The target is a DUF4351 domain-containing protein from Cyanobacteriota, possibly a single domain of it: MASIMHWMEEGREKGKHEQAVAMILHQLPWKIGAVKPYLQEEIEALSLSALEDLSIALLKFSDSNDLELWLERTARKIPLSVS

The starting design is a 94-residue minibinder: SVEEVVEEMLRVYREVAKEVEKKGLDKSVVRAANAVLNIFLNNPLSLESREVMTSKLAAFKEGIRSGALSTSEEALERGLEIAKEVKAIAEAEQ

This is the structural model for those sequences.
């Protein structure tokens, strides 16, 4: 069996990401209304670093299109067809 | 020590929340401070960088307390500015 210290440390690492997602999903409705399920799924897939960037950006969002644009340009990488 | 800086950062964050409530400012101001706290907590940082981040949040708290940041809009803009600075510090450590 894993030691209590292993379980606590593993819980902390999982907890950082889960906490970041939970906070963003708690804050977004106040800014943009209900968050569509596919957008929630994309947010849950973001790295901790990207979630940090989102937590800053969302404070100035006005609607769901702002979230979609942010995800397209920051998290999903914009195609480089324009050079 | 790292433990002492972390305790100080948590104390400063709680003080920001208290000042925001006391001044009747928008909750988004606390959420900007929370973004700063989470970057501080969740990234590998030198002690020096942790002290710089704590100092920035303390200055933010004092700006609210003193009335230098007297409206929700002023406080939010300053808080977002600090969050971006703190994120940049964390990225430079990578």
């Amino acid at each position: 069996m894993a030691s209590i210290m292993h379980w606590m440390e593993e819980g902390r690492e999982k907890g950082k990401h889960e906490q970041a997602v939970a906070m963003i999903l708690h804050q977004l409705p106040w800014k943009i209304g209900a968050v569509k399920p596919y957008l929630q799924e994309e947010i849950e897939a973001l790295s901790l670093s990207a979630l940090e960037d989102l937590s800053i950006a969302l404070l100035k969002f006005s609607d769901s299109n702002d979230l979609e644009l942010w995800l397209e340009r920051t998290a999903r990488k914009i195609p480089l067809s324009v050079s | 020590s790292v433990e002492e800086v972390v305790e100080e950062m948590l104390r400063v964050y709680r003080e920001v929340a208290k000042e925001v409530e006391k001044k009747g400012l928008d909750k988004s101001v606390v959420r900007a401070a929370n973004a700063v706290l989470n970057i501080f907590l969740n990234n590998p940082l030198s002690l020096e960088s942790r002290e710089v981040m704590t100092s920035k949040l303390a200055a933010f708290k004092e700006g609210i307390r003193s009335g230098a940041l007297s409206t929700s809009e002023e406080a939010l803009e300053r808080g977002l500015e600090i969050a971006k600075e703190v994120k940049a510090i964390a990225e430079a450590e990578q």

The site lies on the target's helices. Binder helix 2 meets target K16, Q27, E52 and L59, and the loop after it also reaches E52. Binder helix 4 covers the target's hydrophobic I56 and L59 and its polar S49, E52, D53 and K60.

All structures and binding outcomes here are computed, and none has been tested by experiment. Each design makes edits to the working design, the best binder so far, and is compared with it.

## Position 17

Is A to L at position 17 an edit I'd regret ordering? Probably; predicted binding gets far worse. Binder A17, in helix 1, has no lasting contact with the target, yet with leucine the complex cannot be modeled reliably. Contacts don't explain this, though the larger side chain may crowd the binder's own fold.

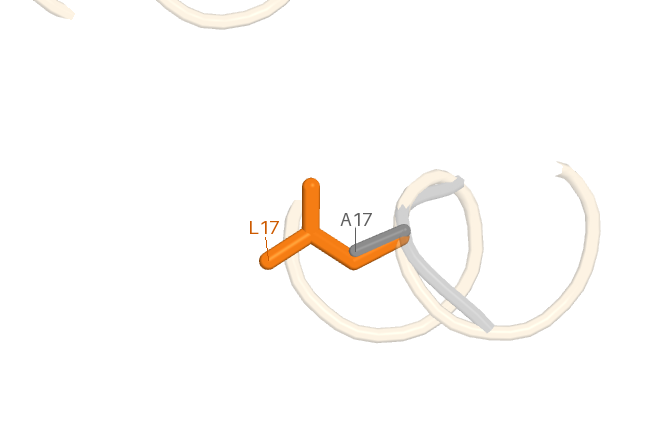
A to L at position 17, overlaid on the earlier pose, with the old side chain gray and the new one orange; target residues, blue in close-ups, are too distant to appear. These views use one predicted model apiece and draw its polar contacts as dashes; the text goes by what most predictions agree on, which may be fewer bonds.

## Positions 43 and 87

Do N to H at position 43 and K to A at position 87 cost us anything? Yes, a great deal of predicted binding. The binder's loop residue N43 hydrogen-bonds to target E52, while its K87 hydrogen-bonds to target S49 and forms salt bridges with E52 and D53. The edited binder has no dependable placement. Alanine cannot replace lysine's charge, but either edit could be responsible.

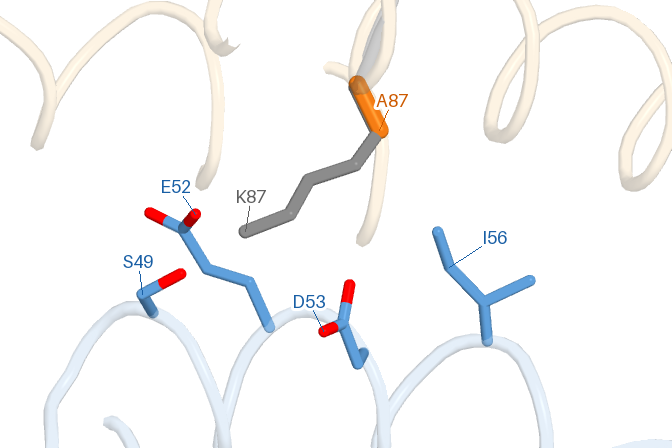
K to A at position 87, overlaid on the earlier pose, with target S49, E52, D53 and I56.

## Position 80

Does L to V at position 80 undermine what the working design does well? No, it builds on it with a large predicted gain. In helix 4, binder L80 rests against target L59 and K60, and valine keeps the L59 contact. The shorter hydrophobic side chain may let the helix settle more comfortably. This becomes the working design.

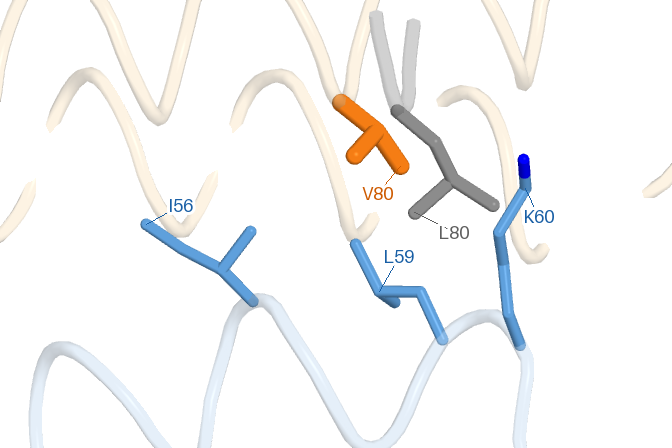
L to V at position 80, with target I56, L59 and K60.

## Position 42

Is binding gained or reduced with N to L at position 42? Sharply reduced, the prediction says. Binder N42, at the end of helix 2, lies against target K16 and makes a backbone hydrogen bond to it. With leucine, no convincing complex emerges. A hydrophobic side chain may suit this partly polar spot poorly.

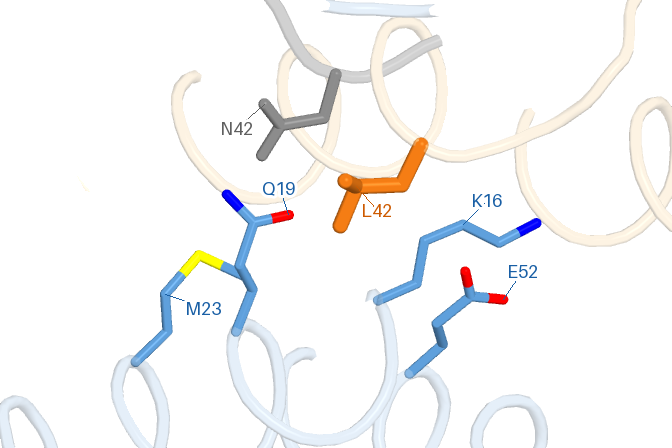
N to L at position 42, with target K16, Q19, M23 and E52.

## Positions 32 and 63

Are A to G at position 32 and G to A at position 63 an upgrade? No, a large predicted downgrade. Binder residue 32 grazes target L59 before and after, residue 63 in helix 3 stays off the interface, and binder R31 gains contact with target W30. These contacts don't explain the loss. Glycine may loosen helix 2, or the added methyl group may crowd helix 3.

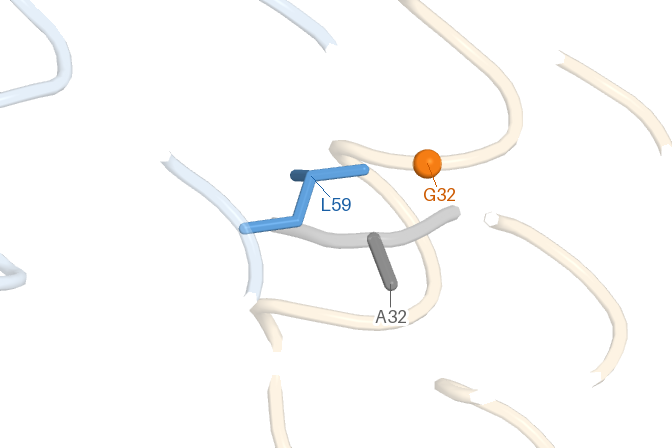
A to G at position 32, with target L59.

## Position 14

Would I regret ordering R to Q at position 14? Not really; predicted binding is about the same. Neither side chain at this helix 1 position holds a contact with the target, which may be why removing the charge matters little. The working design keeps R14 at this step.

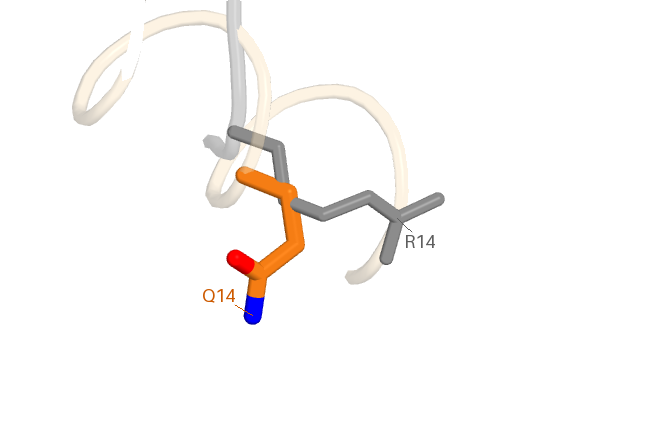
R to Q at position 14, with no target residue near enough to draw.

## Position 83

Does A to L at position 83 cost us any binding? Yes, the computed loss is large. Binder A83, in helix 4, sits against target I56, and with leucine the binder cannot be placed with confidence. The space beside that isoleucine probably fits a methyl group and little more.

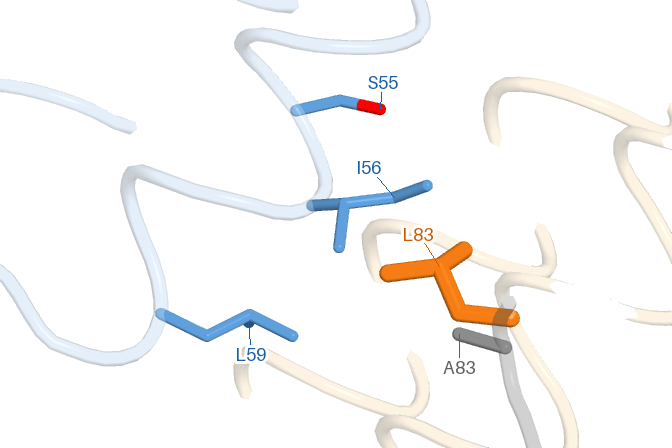
A to L at position 83, with target S55, I56 and L59.

## Positions 14 and 31

Do R to Q at position 14 and R to G at position 31 undermine the working design? No, they improve its predicted binding. Position 14 still makes no lasting contact. In helix 2, binder R31 leans on target Q27, whereas glycine only brushes Q27, W30 and L59. Its neighbors gain contacts: binder K27 with target W30, binder S28 with target K31, and binder N34 with target M23.

Because the position 14 edit is neutral alone, glycine is the likely cause, perhaps by letting the helix lie closer. Both edits enter the working design.

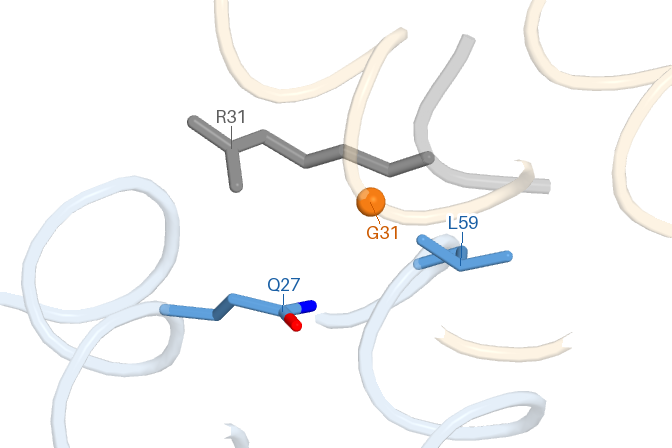
R to G at position 31, with target Q27 and L59.

## Positions 32 and 76

Is binding gained or reduced with A to W at position 32 and L to W at position 76? Greatly reduced, by prediction. Binder A32 skims target L59, and binder L76 rests against the same leucine. With two tryptophans, no reliable bound arrangement appears. There may be too little room for the rings, though their effects cannot be separated.

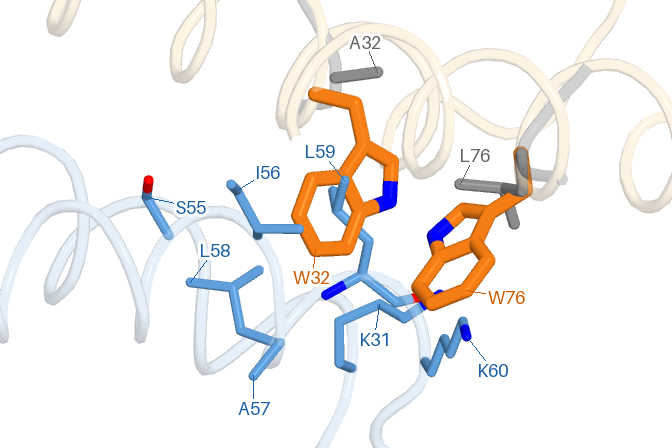
A to W at position 32 and L to W at position 76, overlaid on the earlier pose, with target K31 and S55 through K60.

## Position 38

Is N to L at position 38 an upgrade? Yes, a predicted upgrade. Binder N38, in helix 2, contacts target A20 and M23. Leucine keeps both and also reaches target E52, and it plausibly suits the nonpolar alanine and methionine better than an amide does. The gain comes even though binder N42 loses its backbone hydrogen bond to target K16. L38 joins the working design.

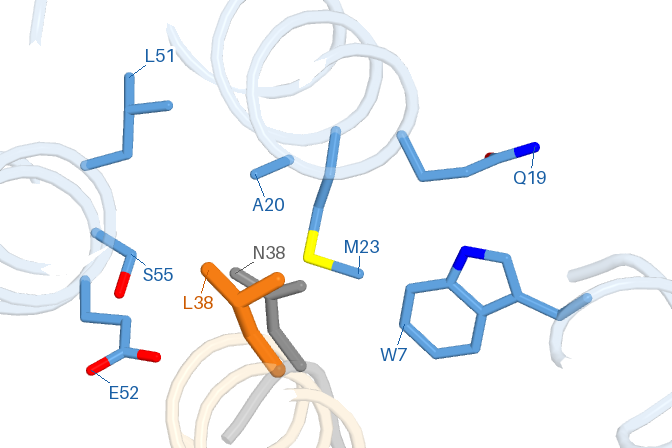
N to L at position 38, with target residues including A20, M23 and E52.

## Positions 43 and 87

Would I regret ordering N to K at position 43 with K to W at position 87? Probably; binding is expected to be far worse. Binder N43 and K87 both engage target E52, and the lysine also holds target S49 and D53. After the edits, the binder's placement is uncertain. Tryptophan cannot form salt bridges, and a lysine in the loop apparently does not compensate, though neither edit is tested alone.

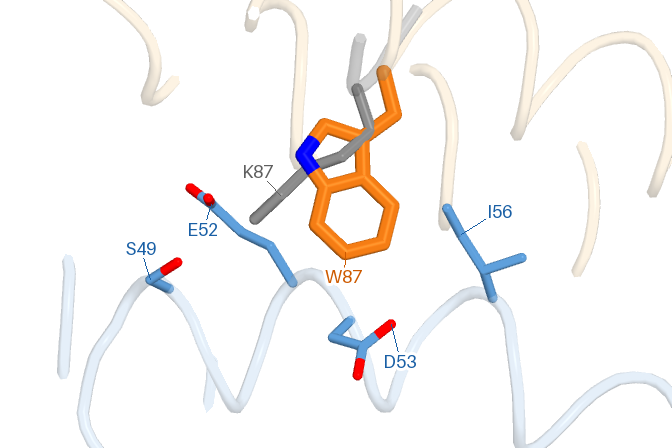
K to W at position 87, with target S49, E52, D53 and I56.

## Position 41

Does L to A at position 41 cost us anything? No clear cost; modeled binding holds. Binder L41, in helix 2, touches target I4 and W7. Alanine keeps only W7, and binder N42 loses touch with target L48. These contacts seem dispensable, but with no gain the working design keeps L41.

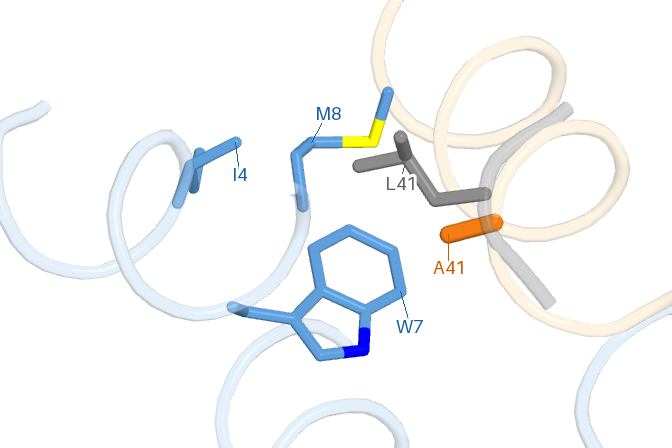
L to A at position 41, with target I4, W7 and M8.

## Position 10

Does L to W at position 10 undermine the working design? No, it keeps pace in predicted binding. Binder L10, in helix 1, meets target I4, and tryptophan adds target M1. Extra contact with a possibly mobile chain end may be worth little. The edit is not carried forward.

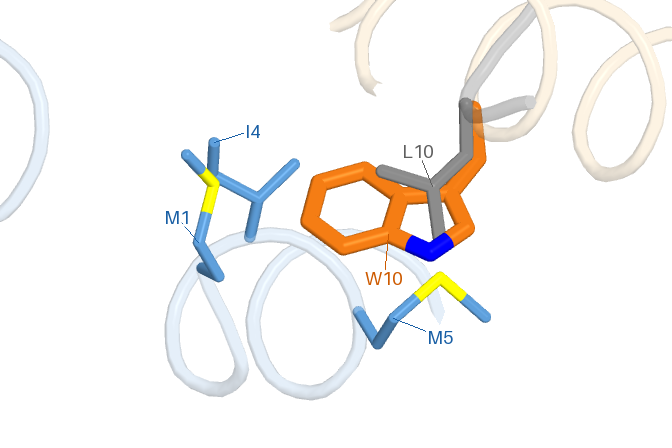
L to W at position 10, with target M1, I4 and M5.

## Position 76

Is binding gained or reduced with L to E at position 76? Reduced, as modeled. Binder L76, in helix 4, now only grazes target K31 and L59. Glutamate forms a salt bridge with target K31 and lies against K60. Binder K87 also gains target I56, while binder L41 loses target I4. The new charge pair may not repay the cost of partly burying a carboxylate.

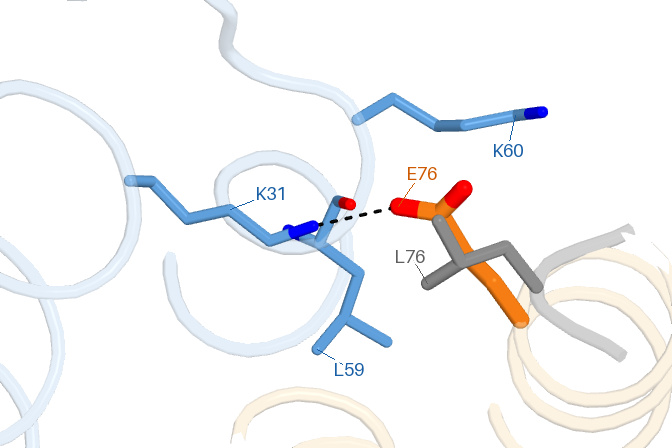
L to E at position 76, with target K31, L59 and K60.

## Position 10

Is L to V at position 10 an upgrade? No, more of a sidegrade in the prediction. Valine touches target I4 as leucine does, although binder L41 loses its own contact with that residue. This edge of the interface seems to accept hydrophobic side chains of quite different sizes. The working design keeps L10.

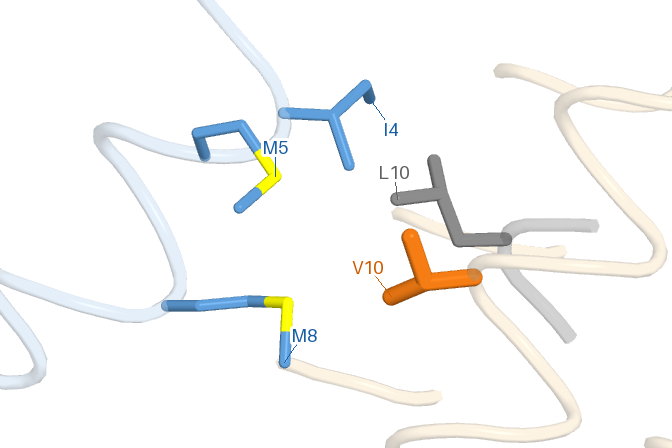
L to V at position 10, with target I4, M5 and M8.

## Positions 31 and 77

Are G to N at position 31 and E to L at position 77 edits I'd regret ordering? Probably; predicted binding falls steeply. Asparagine presses on target Q27, which glycine only skims, and binder N34 loses its hydrogen bond to that glutamine. At position 77, a salt bridge with target K60 gives way to a faint touch, while binder K87 gains target I56. Crowding at position 31 is plausible, but the pair leaves the cause open.

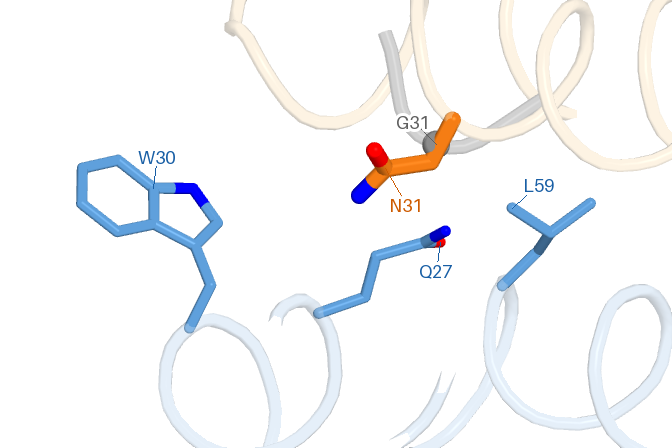
G to N at position 31, with target Q27, W30 and L59.

## Position 77

Does E to Y at position 77 cost us any binding? No, it is predicted to hold about level. Binder E77, in helix 4, forms a salt bridge with target K60, whereas tyrosine finds no lasting partner. Binder L41 also loses target I4. The salt bridge appears to contribute little, as is common for exposed charge pairs. The working design keeps E77.

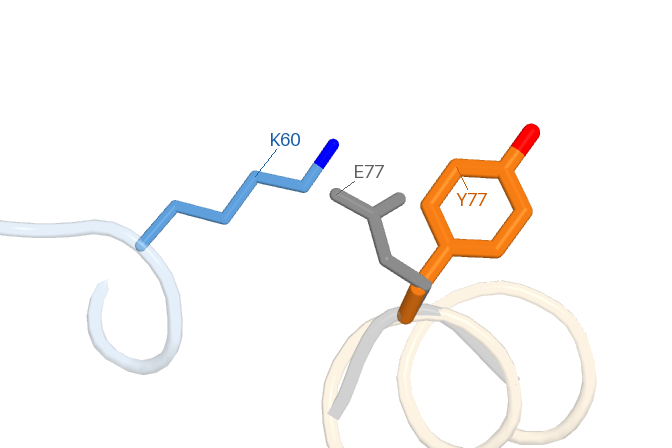
E to Y at position 77, with target K60.

## Positions 42 and 84

Do N to E at position 42 and K to N at position 84 undermine the working design? Yes, computed binding is worse. Glutamate at 42 keeps the contact with target L48 and adds K16. Binder K84 lies along target I56, which asparagine scarcely reaches, and binder L41 loses target I4. Losing lysine's long nonpolar stem may matter, but either edit could contribute.

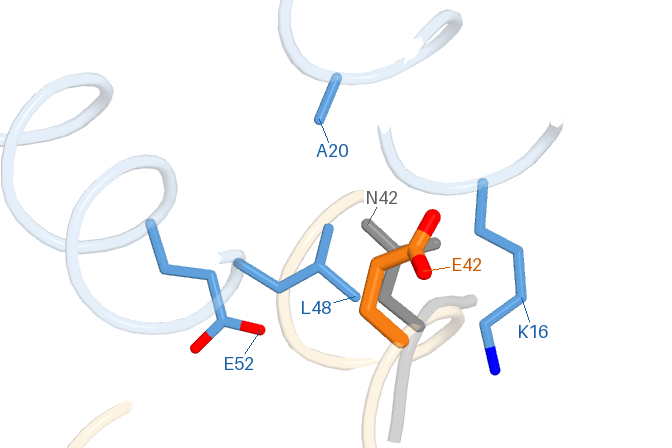
N to E at position 42, with target K16, A20, L48 and E52.

## Positions 28 and 31

Is binding gained or reduced with S to W at position 28 and G to M at position 31? Reduced, according to the prediction. Tryptophan keeps serine's contact with target K31 and adds W30. Methionine replaces glycine's light touch with packing against target Q27, W30 and K31, while binder L41 loses target I4. Despite the added contacts, the combined bulk may hold helix 2 away from its preferred seat.

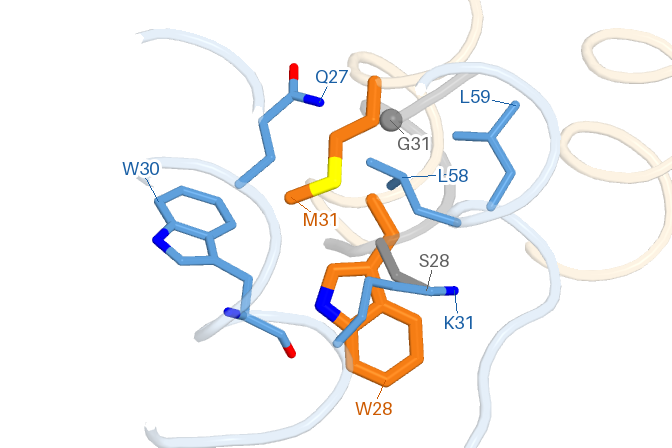
S to W at position 28 and G to M at position 31, with target Q27, W30, K31, L58 and L59.

## What does this target want from a binder?

The best design overall is: SVEEVVEEMLRVYQEVAKEVEKKGLDKSVVGAANAVLLIFLNNPLSLESREVMTSKLAAFKEGIRSGALSTSEEALERGVEIAKEVKAIAEAEQ

It carries R to Q at position 14, R to G at position 31, N to L at position 38 and L to V at position 80. Its predicted binding is far better than the starting design's, and its interface is modeled with confidence.

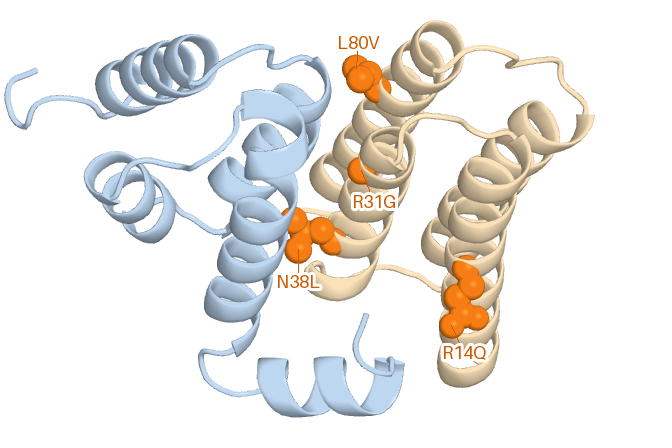
The whole final complex, with the target pale blue, the binder pale orange and side chains that differ from the start as orange spheres.

The predictions favor a close fit along binder helices 2 and 4. On helix 2, that means glycine at 31, with binder K27, S28 and N34 reaching the target around it, and hydrophobic leucine at 38 against target A20 and M23. On helix 4, it means compact nonpolar side chains: valine at 80 against target L59 and alanine at 83 against target I56.

They also favor keeping asparagine at 42 and the polar network in which binder N43 and positively charged K87 engage the target's S49, E52 and D53 patch. The case for positions 43 and 87 rests on paired edits, as does that for keeping binder A32 and K84. Positions 10, 14, 41 and 77 tolerate the substitutions tried.

The predictions argue against leucine at 17, 42 or 83, against glutamate at 76 and, less certainly, against added bulk around 28, 31 and 32. At this site, an extra contact or salt bridge appears to be worth less than side chains that fit the available space.